Student: The target is a putative membrane associated progesterone receptor from Perkinsus marinus.

Target sequence: MTIPTKAGWTAAELSAYDGSNDTPILIGVKGKVYNVWTRPDFYGPGGGYHVFAGRDASRLLAKGILDEADDNGEELNKHELEQLDDWAQMFESKYPYVGTLAE

Starting nanobody: QVQLVESGGGLVQAGGSLRLSCAASGADFSSLNMTWFRQAPGKEREFVAAVRKIGSRTTYLPSVKGRFTISRDNAKNTVYLQMSSLKPEDTAVYYCGGTTSTLPLLPSKIQYWGQGTQVTVSS

Co-folded model of the target and the binder:
Amino acid sequence: MTIPTKAGWTAAELSAYDGSNDTPILIGVKGKVYNVWTRPDFYGPGGGYHVFAGRDASRLLAKGILDEADDNGEELNKHELEQLDDWAQMFESKYPYVGTLAE
Amino acid sequence: QVQLVESGGGLVQAGGSLRLSCAASGADFSSLNMTWFRQAPGKEREFVAAVRKIGSRTTYLPSVKGRFTISRDNAKNTVYLQMSSLKPEDTAVYYCGGTTSTLPLLPSKIQYWGQGTQVTVSS
């Protein structure tokens, strides 16, 4: 599945792209948005990482959590920022870039 | 080289409990993030839980959160998965994984795999 590159993806726009009803699966990571269509087993409905789909997943990825309720709200520490950077490199290397997150 | 050996699997009735163990040898255990995956017949290997090398930070698959607890004992080079409130859908071969990567949730980043232990939950 393809989707045009777009600047300024908003949270509302992204939320439509969580793989439900065969939509593309878009994930926001460090200000960028990626189409992860090749891994619906991870990120699609019923997948273990579906919590990332259709949203800015940066905090969840940085903290290494799969449930928003586990986010304590604290600032990201050095180790969490390093983990996020590694996730961002992985997404950049494996999935099509489709734009930026709205500020 | 690094070897991971799982134990503790078996047959259990729904609602029951099991404790899986994974003993590591041949590696600096304190340098590894440790992860449990599972694979049901006909399905892909699925992440279950991870415990990080630092701070004992844990991550759980949402469907097992509250029912499973991962822990590590660095003195014994062992990681555990305490499973409770087991359901038939938890039936799978459970694999222990170890990695120095910061991304232990991804199977492709796992450097060392155990041979697996069967867990069967009857209804």

Tutor: All structures and binding outcomes here are computer predictions, not measurements.

Student: Numbering sequentially along the nanobody, what happens on mutating arginine 52 to tyrosine and serine 108 to glutamate?

Tutor: Predicted affinity increases, and this becomes the parent for subsequent rounds. In CDR2, position 52 trades a hydrogen bond with target Gln83 for one with the target's Gly64 backbone. In CDR3, Ser108 has no steady contact, whereas Glu108 forms a salt bridge with target Lys94. Either mutation could be responsible.

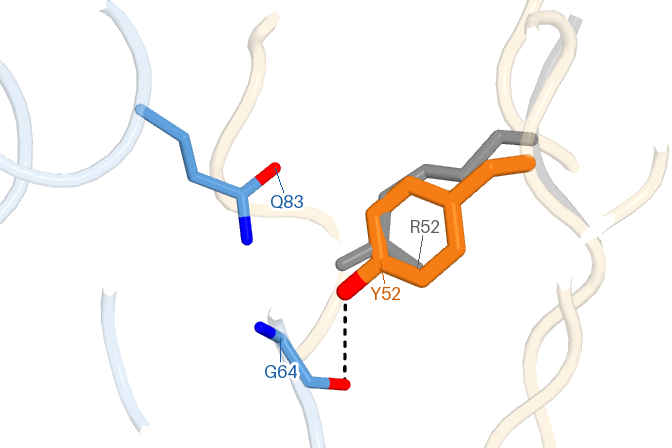
Arginine 52 (gray) to tyrosine (orange), with target Gly64 and Gln83 (blue). These views use one predicted model apiece and draw its polar contacts as dashes; the text counts only contacts that most of the models share.

Student: What about leucine 106 to glutamate, in CDR3?

Tutor: It is predicted to bind more weakly than the parent. Leu106 rests against target Trp87 and Met90. Glutamate keeps the tryptophan and pairs with target Lys94 but loses the methionine, suggesting that charge cannot replace nonpolar packing here.

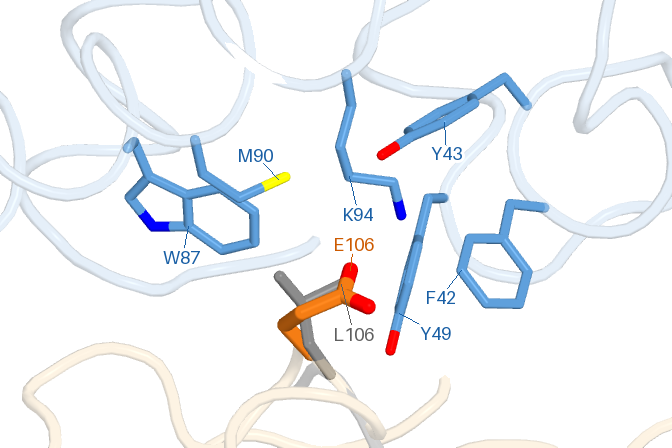
Leucine 106 to glutamate, with target Trp87, Met90 and Lys94.

Student: And tyrosine 52 to alanine with proline 107 to isoleucine?

Tutor: Predicted affinity decreases. Ala52 lacks the hydrogen bond to target Gly64, and Ile107 in CDR3 loses proline's contact with target Phe42. Either loss may matter.

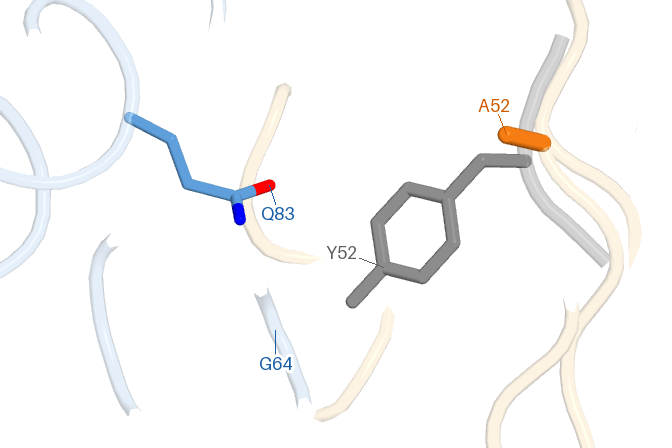
Tyrosine 52 to alanine, with target Gly64 and Gln83.

Student: How does leucine 105 to phenylalanine fare?

Tutor: It is predicted to diminish binding greatly. This CDR3 leucine nestles against target Tyr49, Leu66 and Trp87. Phenylalanine keeps the backbone hydrogen bond to Tyr49 but touches target Gly64 instead of Leu66, so the larger, flat ring may fit poorly.

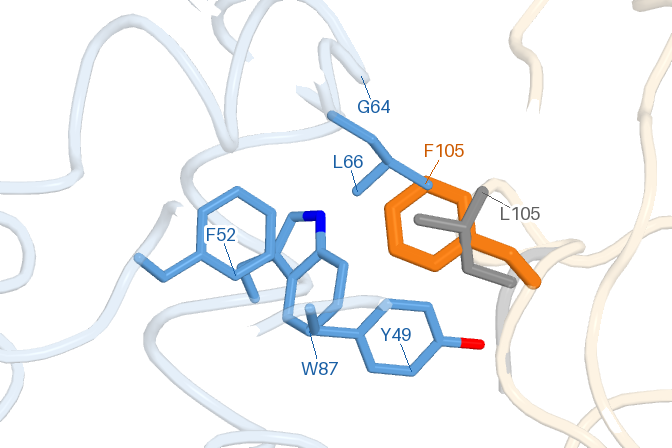
Leucine 105 to phenylalanine, with target Tyr49, Gly64, Leu66 and Trp87.

Student: What about tyrosine 52 to serine?

Tutor: The design is predicted to bind more weakly. The hydrogen bond to target Gly64 disappears, and binder Ile54 leaves target His79. Serine also has a hydroxyl, but probably lacks the reach.

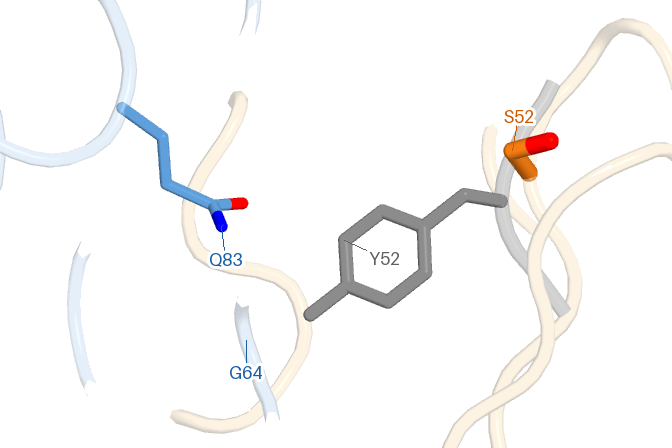
Tyrosine 52 to serine, with target Gly64 and Gln83.

Student: And leucine 105 to alanine plus leucine 106 to proline?

Tutor: Predicted affinity decreases sharply, and no reliable bound structure emerges. The leucines together cover target Tyr49, Leu66, Trp87 and Met90. Shrinking both plausibly removes much of that packing, and proline may distort the loop.

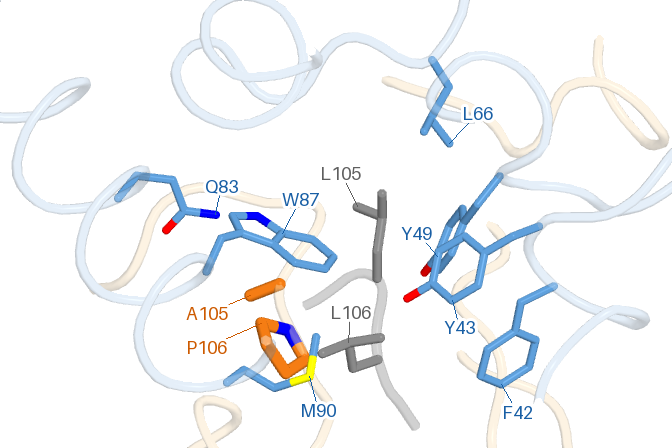
Leucine 105 to alanine and leucine 106 to proline, with target Tyr49, Leu66, Trp87 and Met90.

Student: What does leucine 103 to phenylalanine do?

Tutor: It is predicted to bind far more weakly. Leu103, in CDR3, lies against target Asp86, Trp87 and Met90. A ring may be too bulky there, but the mutant's placement is too uncertain to tell.

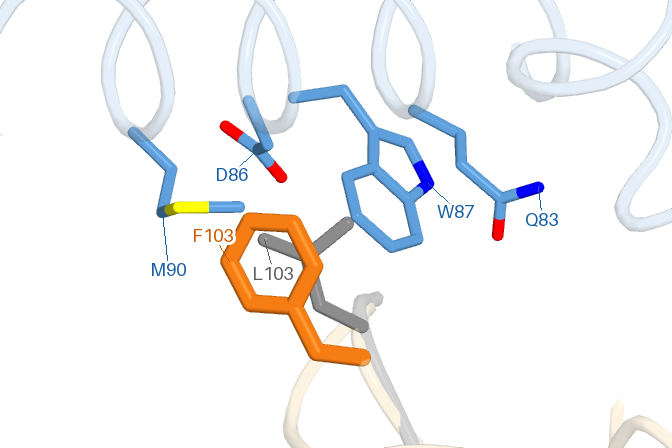
Leucine 103 to phenylalanine, with target Asp86, Trp87 and Met90.

Student: And threonine 59 to leucine with leucine 105 to phenylalanine?

Tutor: Predicted affinity falls steeply, leaving the binding arrangement unclear. Thr59, in CDR2, hydrogen-bonds to the target backbone at Gly64 and Leu66, which leucine's side chain cannot do. However, Phe105 alone already carries a large penalty.

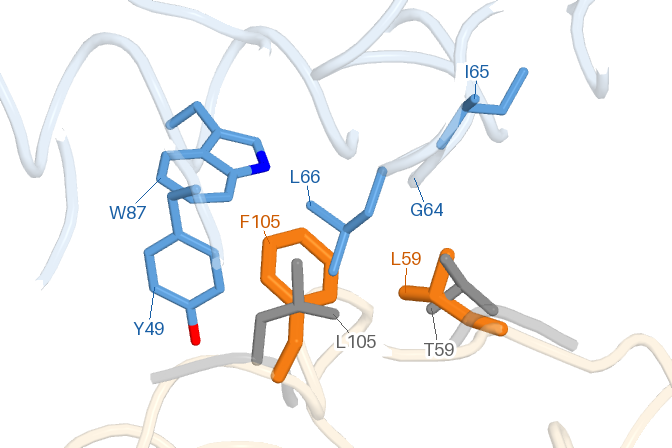
Threonine 59 to leucine and leucine 105 to phenylalanine, with target Tyr49, Gly64 and Leu66.

Student: How about leucine 103 to tryptophan with leucine 106 to phenylalanine?

Tutor: The pair is predicted to diminish binding severely. Both leucines touch target Trp87 and Met90, so larger rings might crowd each other, though there is no trustworthy structure to check.

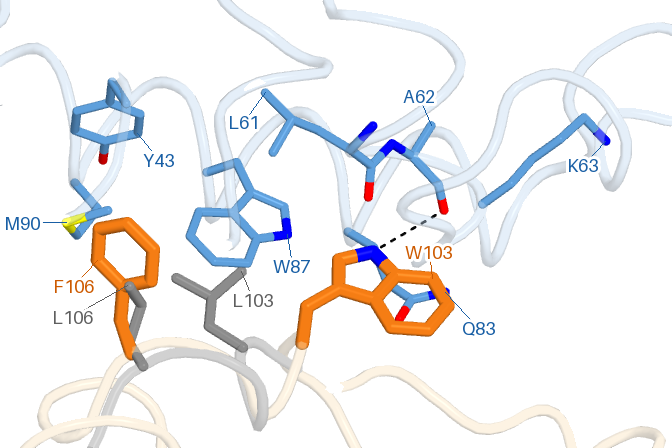
Leucine 103 to tryptophan and leucine 106 to phenylalanine, with target Trp87 and Met90.

Student: And leucine 106 to glycine?

Tutor: Predicted affinity decreases greatly. Packing against target Trp87 and Met90 gives way to glancing contact with target Tyr49 and Trp87. Removing the side chain probably leaves nonpolar surface uncovered and loosens the loop.

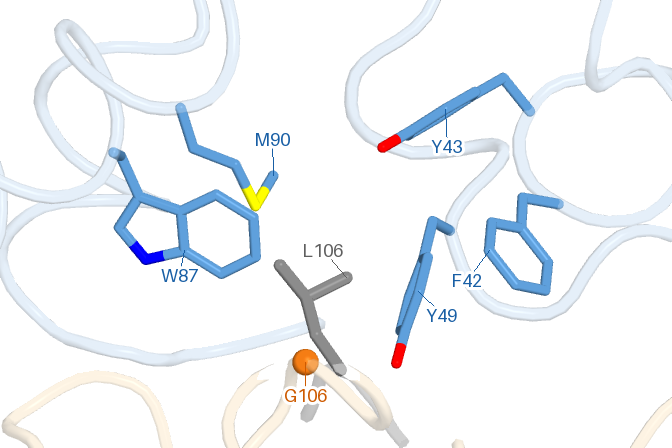
Leucine 106 to glycine, with target Tyr49, Trp87 and Met90.

Student: What about leucine 106 to lysine?

Tutor: The nanobody is predicted to bind much more weakly and cannot be placed reliably. A positive charge probably suits neither leucine's nonpolar partners nor nearby target Lys94, which could explain why glutamate costs less.

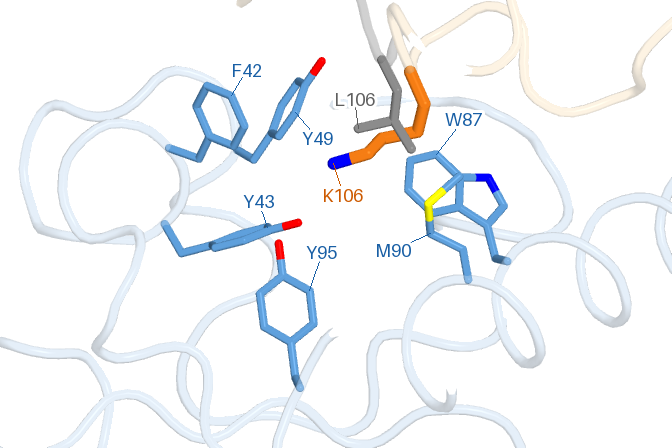
Leucine 106 to lysine, with target Phe42, Trp87 and Met90.

Student: And leucine 105 to serine with leucine 106 to glutamate?

Tutor: Predicted affinity decreases. Ser105 retains the backbone hydrogen bond to target Tyr49 but loses leucine's packing. Glu106 leaves target Trp87, while gaining hydrogen bonds to target Tyr43 and Tyr95 and a salt bridge to Lys94. These polar links may compensate only partly.

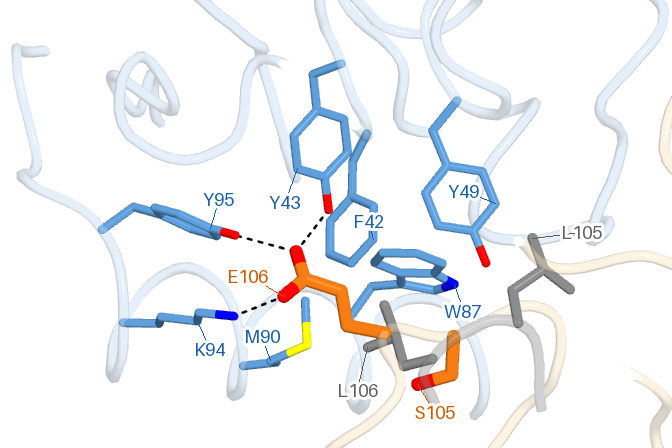
Leucine 105 to serine and leucine 106 to glutamate, with target Tyr43, Tyr49, Lys94 and Tyr95.

Student: In CDR2, what does arginine 57 to asparagine do?

Tutor: Predicted affinity is essentially unchanged, so the parent stays. Arginine touches target Lys63 and hydrogen-bonds to its backbone. Asparagine makes no lasting contact, suggesting those interactions are dispensable.

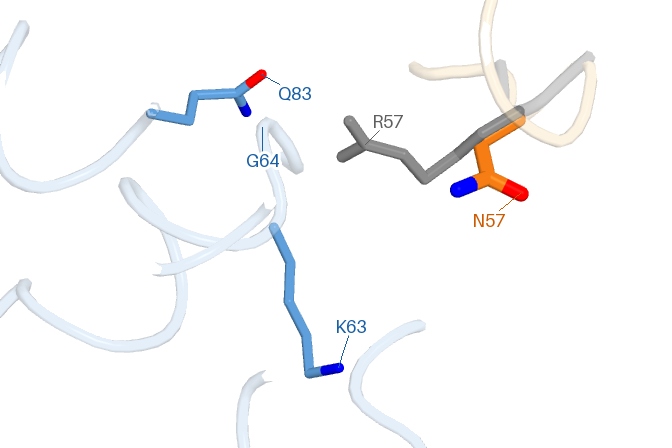
Arginine 57 to asparagine, with target Lys63, Gly64 and Gln83.

Student: And isoleucine 54 to leucine, in the same loop?

Tutor: It is predicted to bind about as tightly as the parent, which keeps Ile54. The contact with target His79 disappears, but may be minor or offset by binder Arg57's new hydrogen bond to target Gln83.

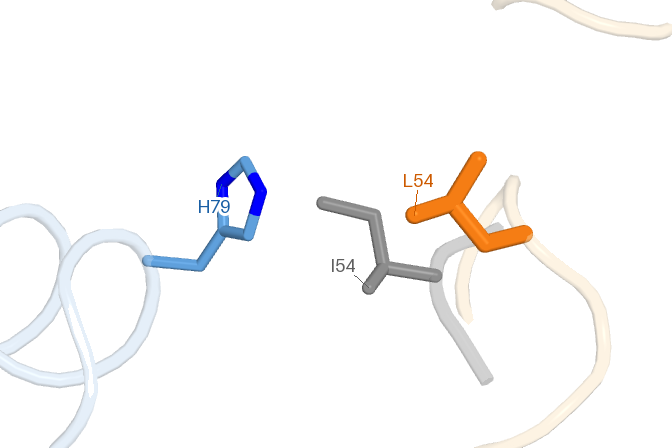
Isoleucine 54 to leucine, with target His79.

Student: In CDR3, what about threonine 102 to tyrosine?

Tutor: Predicted affinity drops sharply. Both residues lean on target Gln83, but tyrosine gives up threonine's hydrogen bond to target Asp86. It seems to add bulk without finding a new partner.

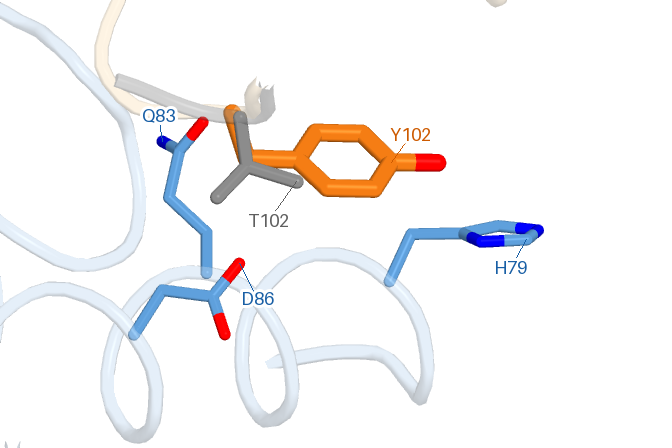
Threonine 102 to tyrosine, with target His79, Gln83 and Asp86.

Student: And threonine 102 to tryptophan?

Tutor: This is predicted to boost binding and joins the parent. Tryptophan also loses that hydrogen bond, but spreads across target His79, Glu82, Gln83 and Asp86, hydrogen-bonding to Glu82 and, through its backbone, Gln83. Its broad ring and NH group apparently suit this helix in a way tyrosine does not.

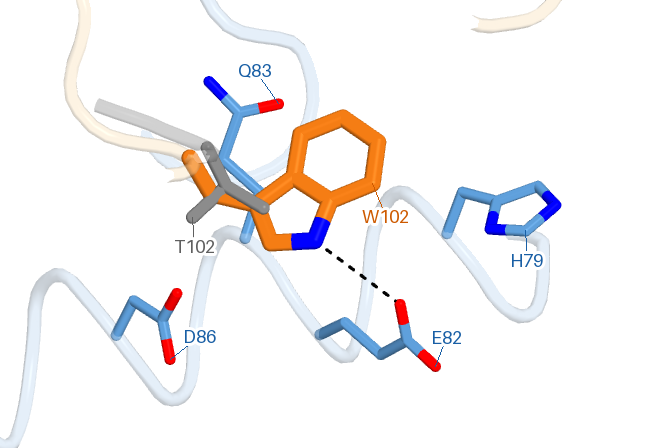
Threonine 102 to tryptophan, with target His79, Glu82, Gln83 and Asp86.

Student: What does proline 104 to valine do?

Tutor: The design is predicted to bind more tightly and becomes the parent. Neither residue steadily touches the target, so direct contacts do not explain this. Binder Leu105 gains contact with target Phe52, perhaps because CDR3 settles differently without proline.

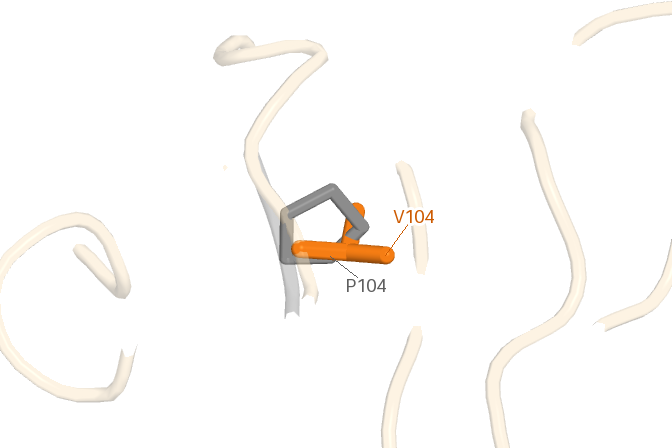
Proline 104 to valine, with no target residue close enough to show.

Student: And leucine 105 to phenylalanine on this parent?

Tutor: Predicted affinity decreases. The ring keeps leucine's partners and adds target Gly64 and Ile65, while binder Thr59 loses its packing against target Leu66. Touching more residues need not mean fitting better.

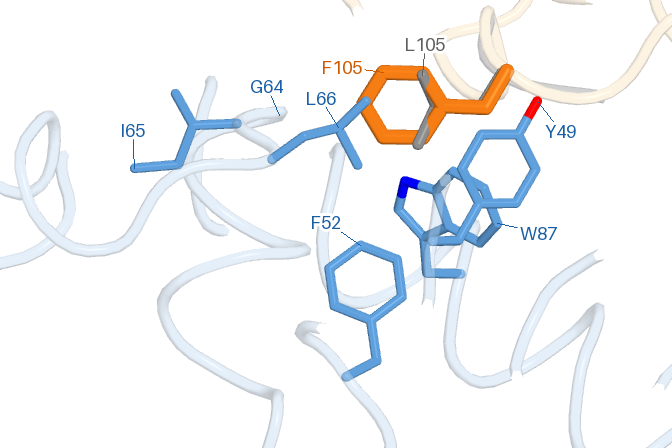
Leucine 105 to phenylalanine, with target Tyr49, Phe52, Gly64, Ile65, Leu66 and Trp87.

Student: Which design is best overall?

Tutor: The one combining Tyr52, Trp102, Val104 and Glu108, which is predicted to bind far more tightly than the start, with a confidently modelled interface.

Final sequence: QVQLVESGGGLVQAGGSLRLSCAASGADFSSLNMTWFRQAPGKEREFVAAVYKIGSRTTYLPSVKGRFTISRDNAKNTVYLQMSSLKPEDTAVYYCGGTTSWLVLLPEKIQYWGQGTQVTVSS

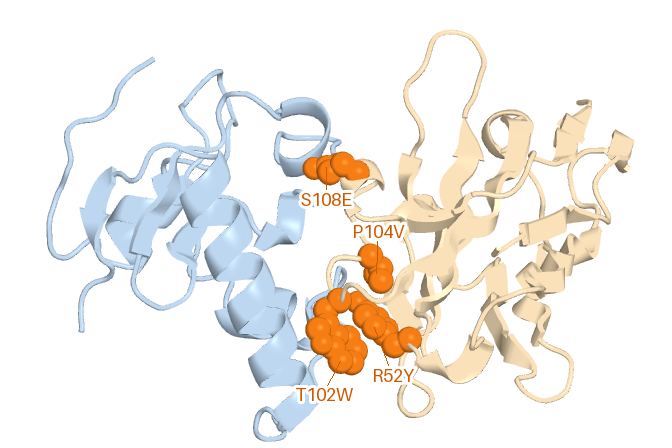
The final complex, with the target pale blue, the binder pale orange and mutated side chains as orange spheres.

Student: What does this target want from a binder?

Tutor: The predictions favor leucines at binder positions 103, 105 and 106, covering a nonpolar surface formed by target Phe42, Tyr49, Phe52, Leu66, Trp87 and Met90. Beside them, they favor tryptophan at 102 against the target helix, valine over proline at 104, and tyrosine over a short side chain at 52, which ends up contacting target Gln83.

Polar links surround this core: binder Thr59 reaches the target's Gly64 backbone, binder Glu108 pairs with target Lys94, and framework Lys65 pairs with target Asp67 and Asp70, though no round isolates their contributions. Binder positions 54 and 57 tolerate the replacements tried. The predictions argue against tyrosine at 102 and against aromatic, charged or very small replacements for the central leucines.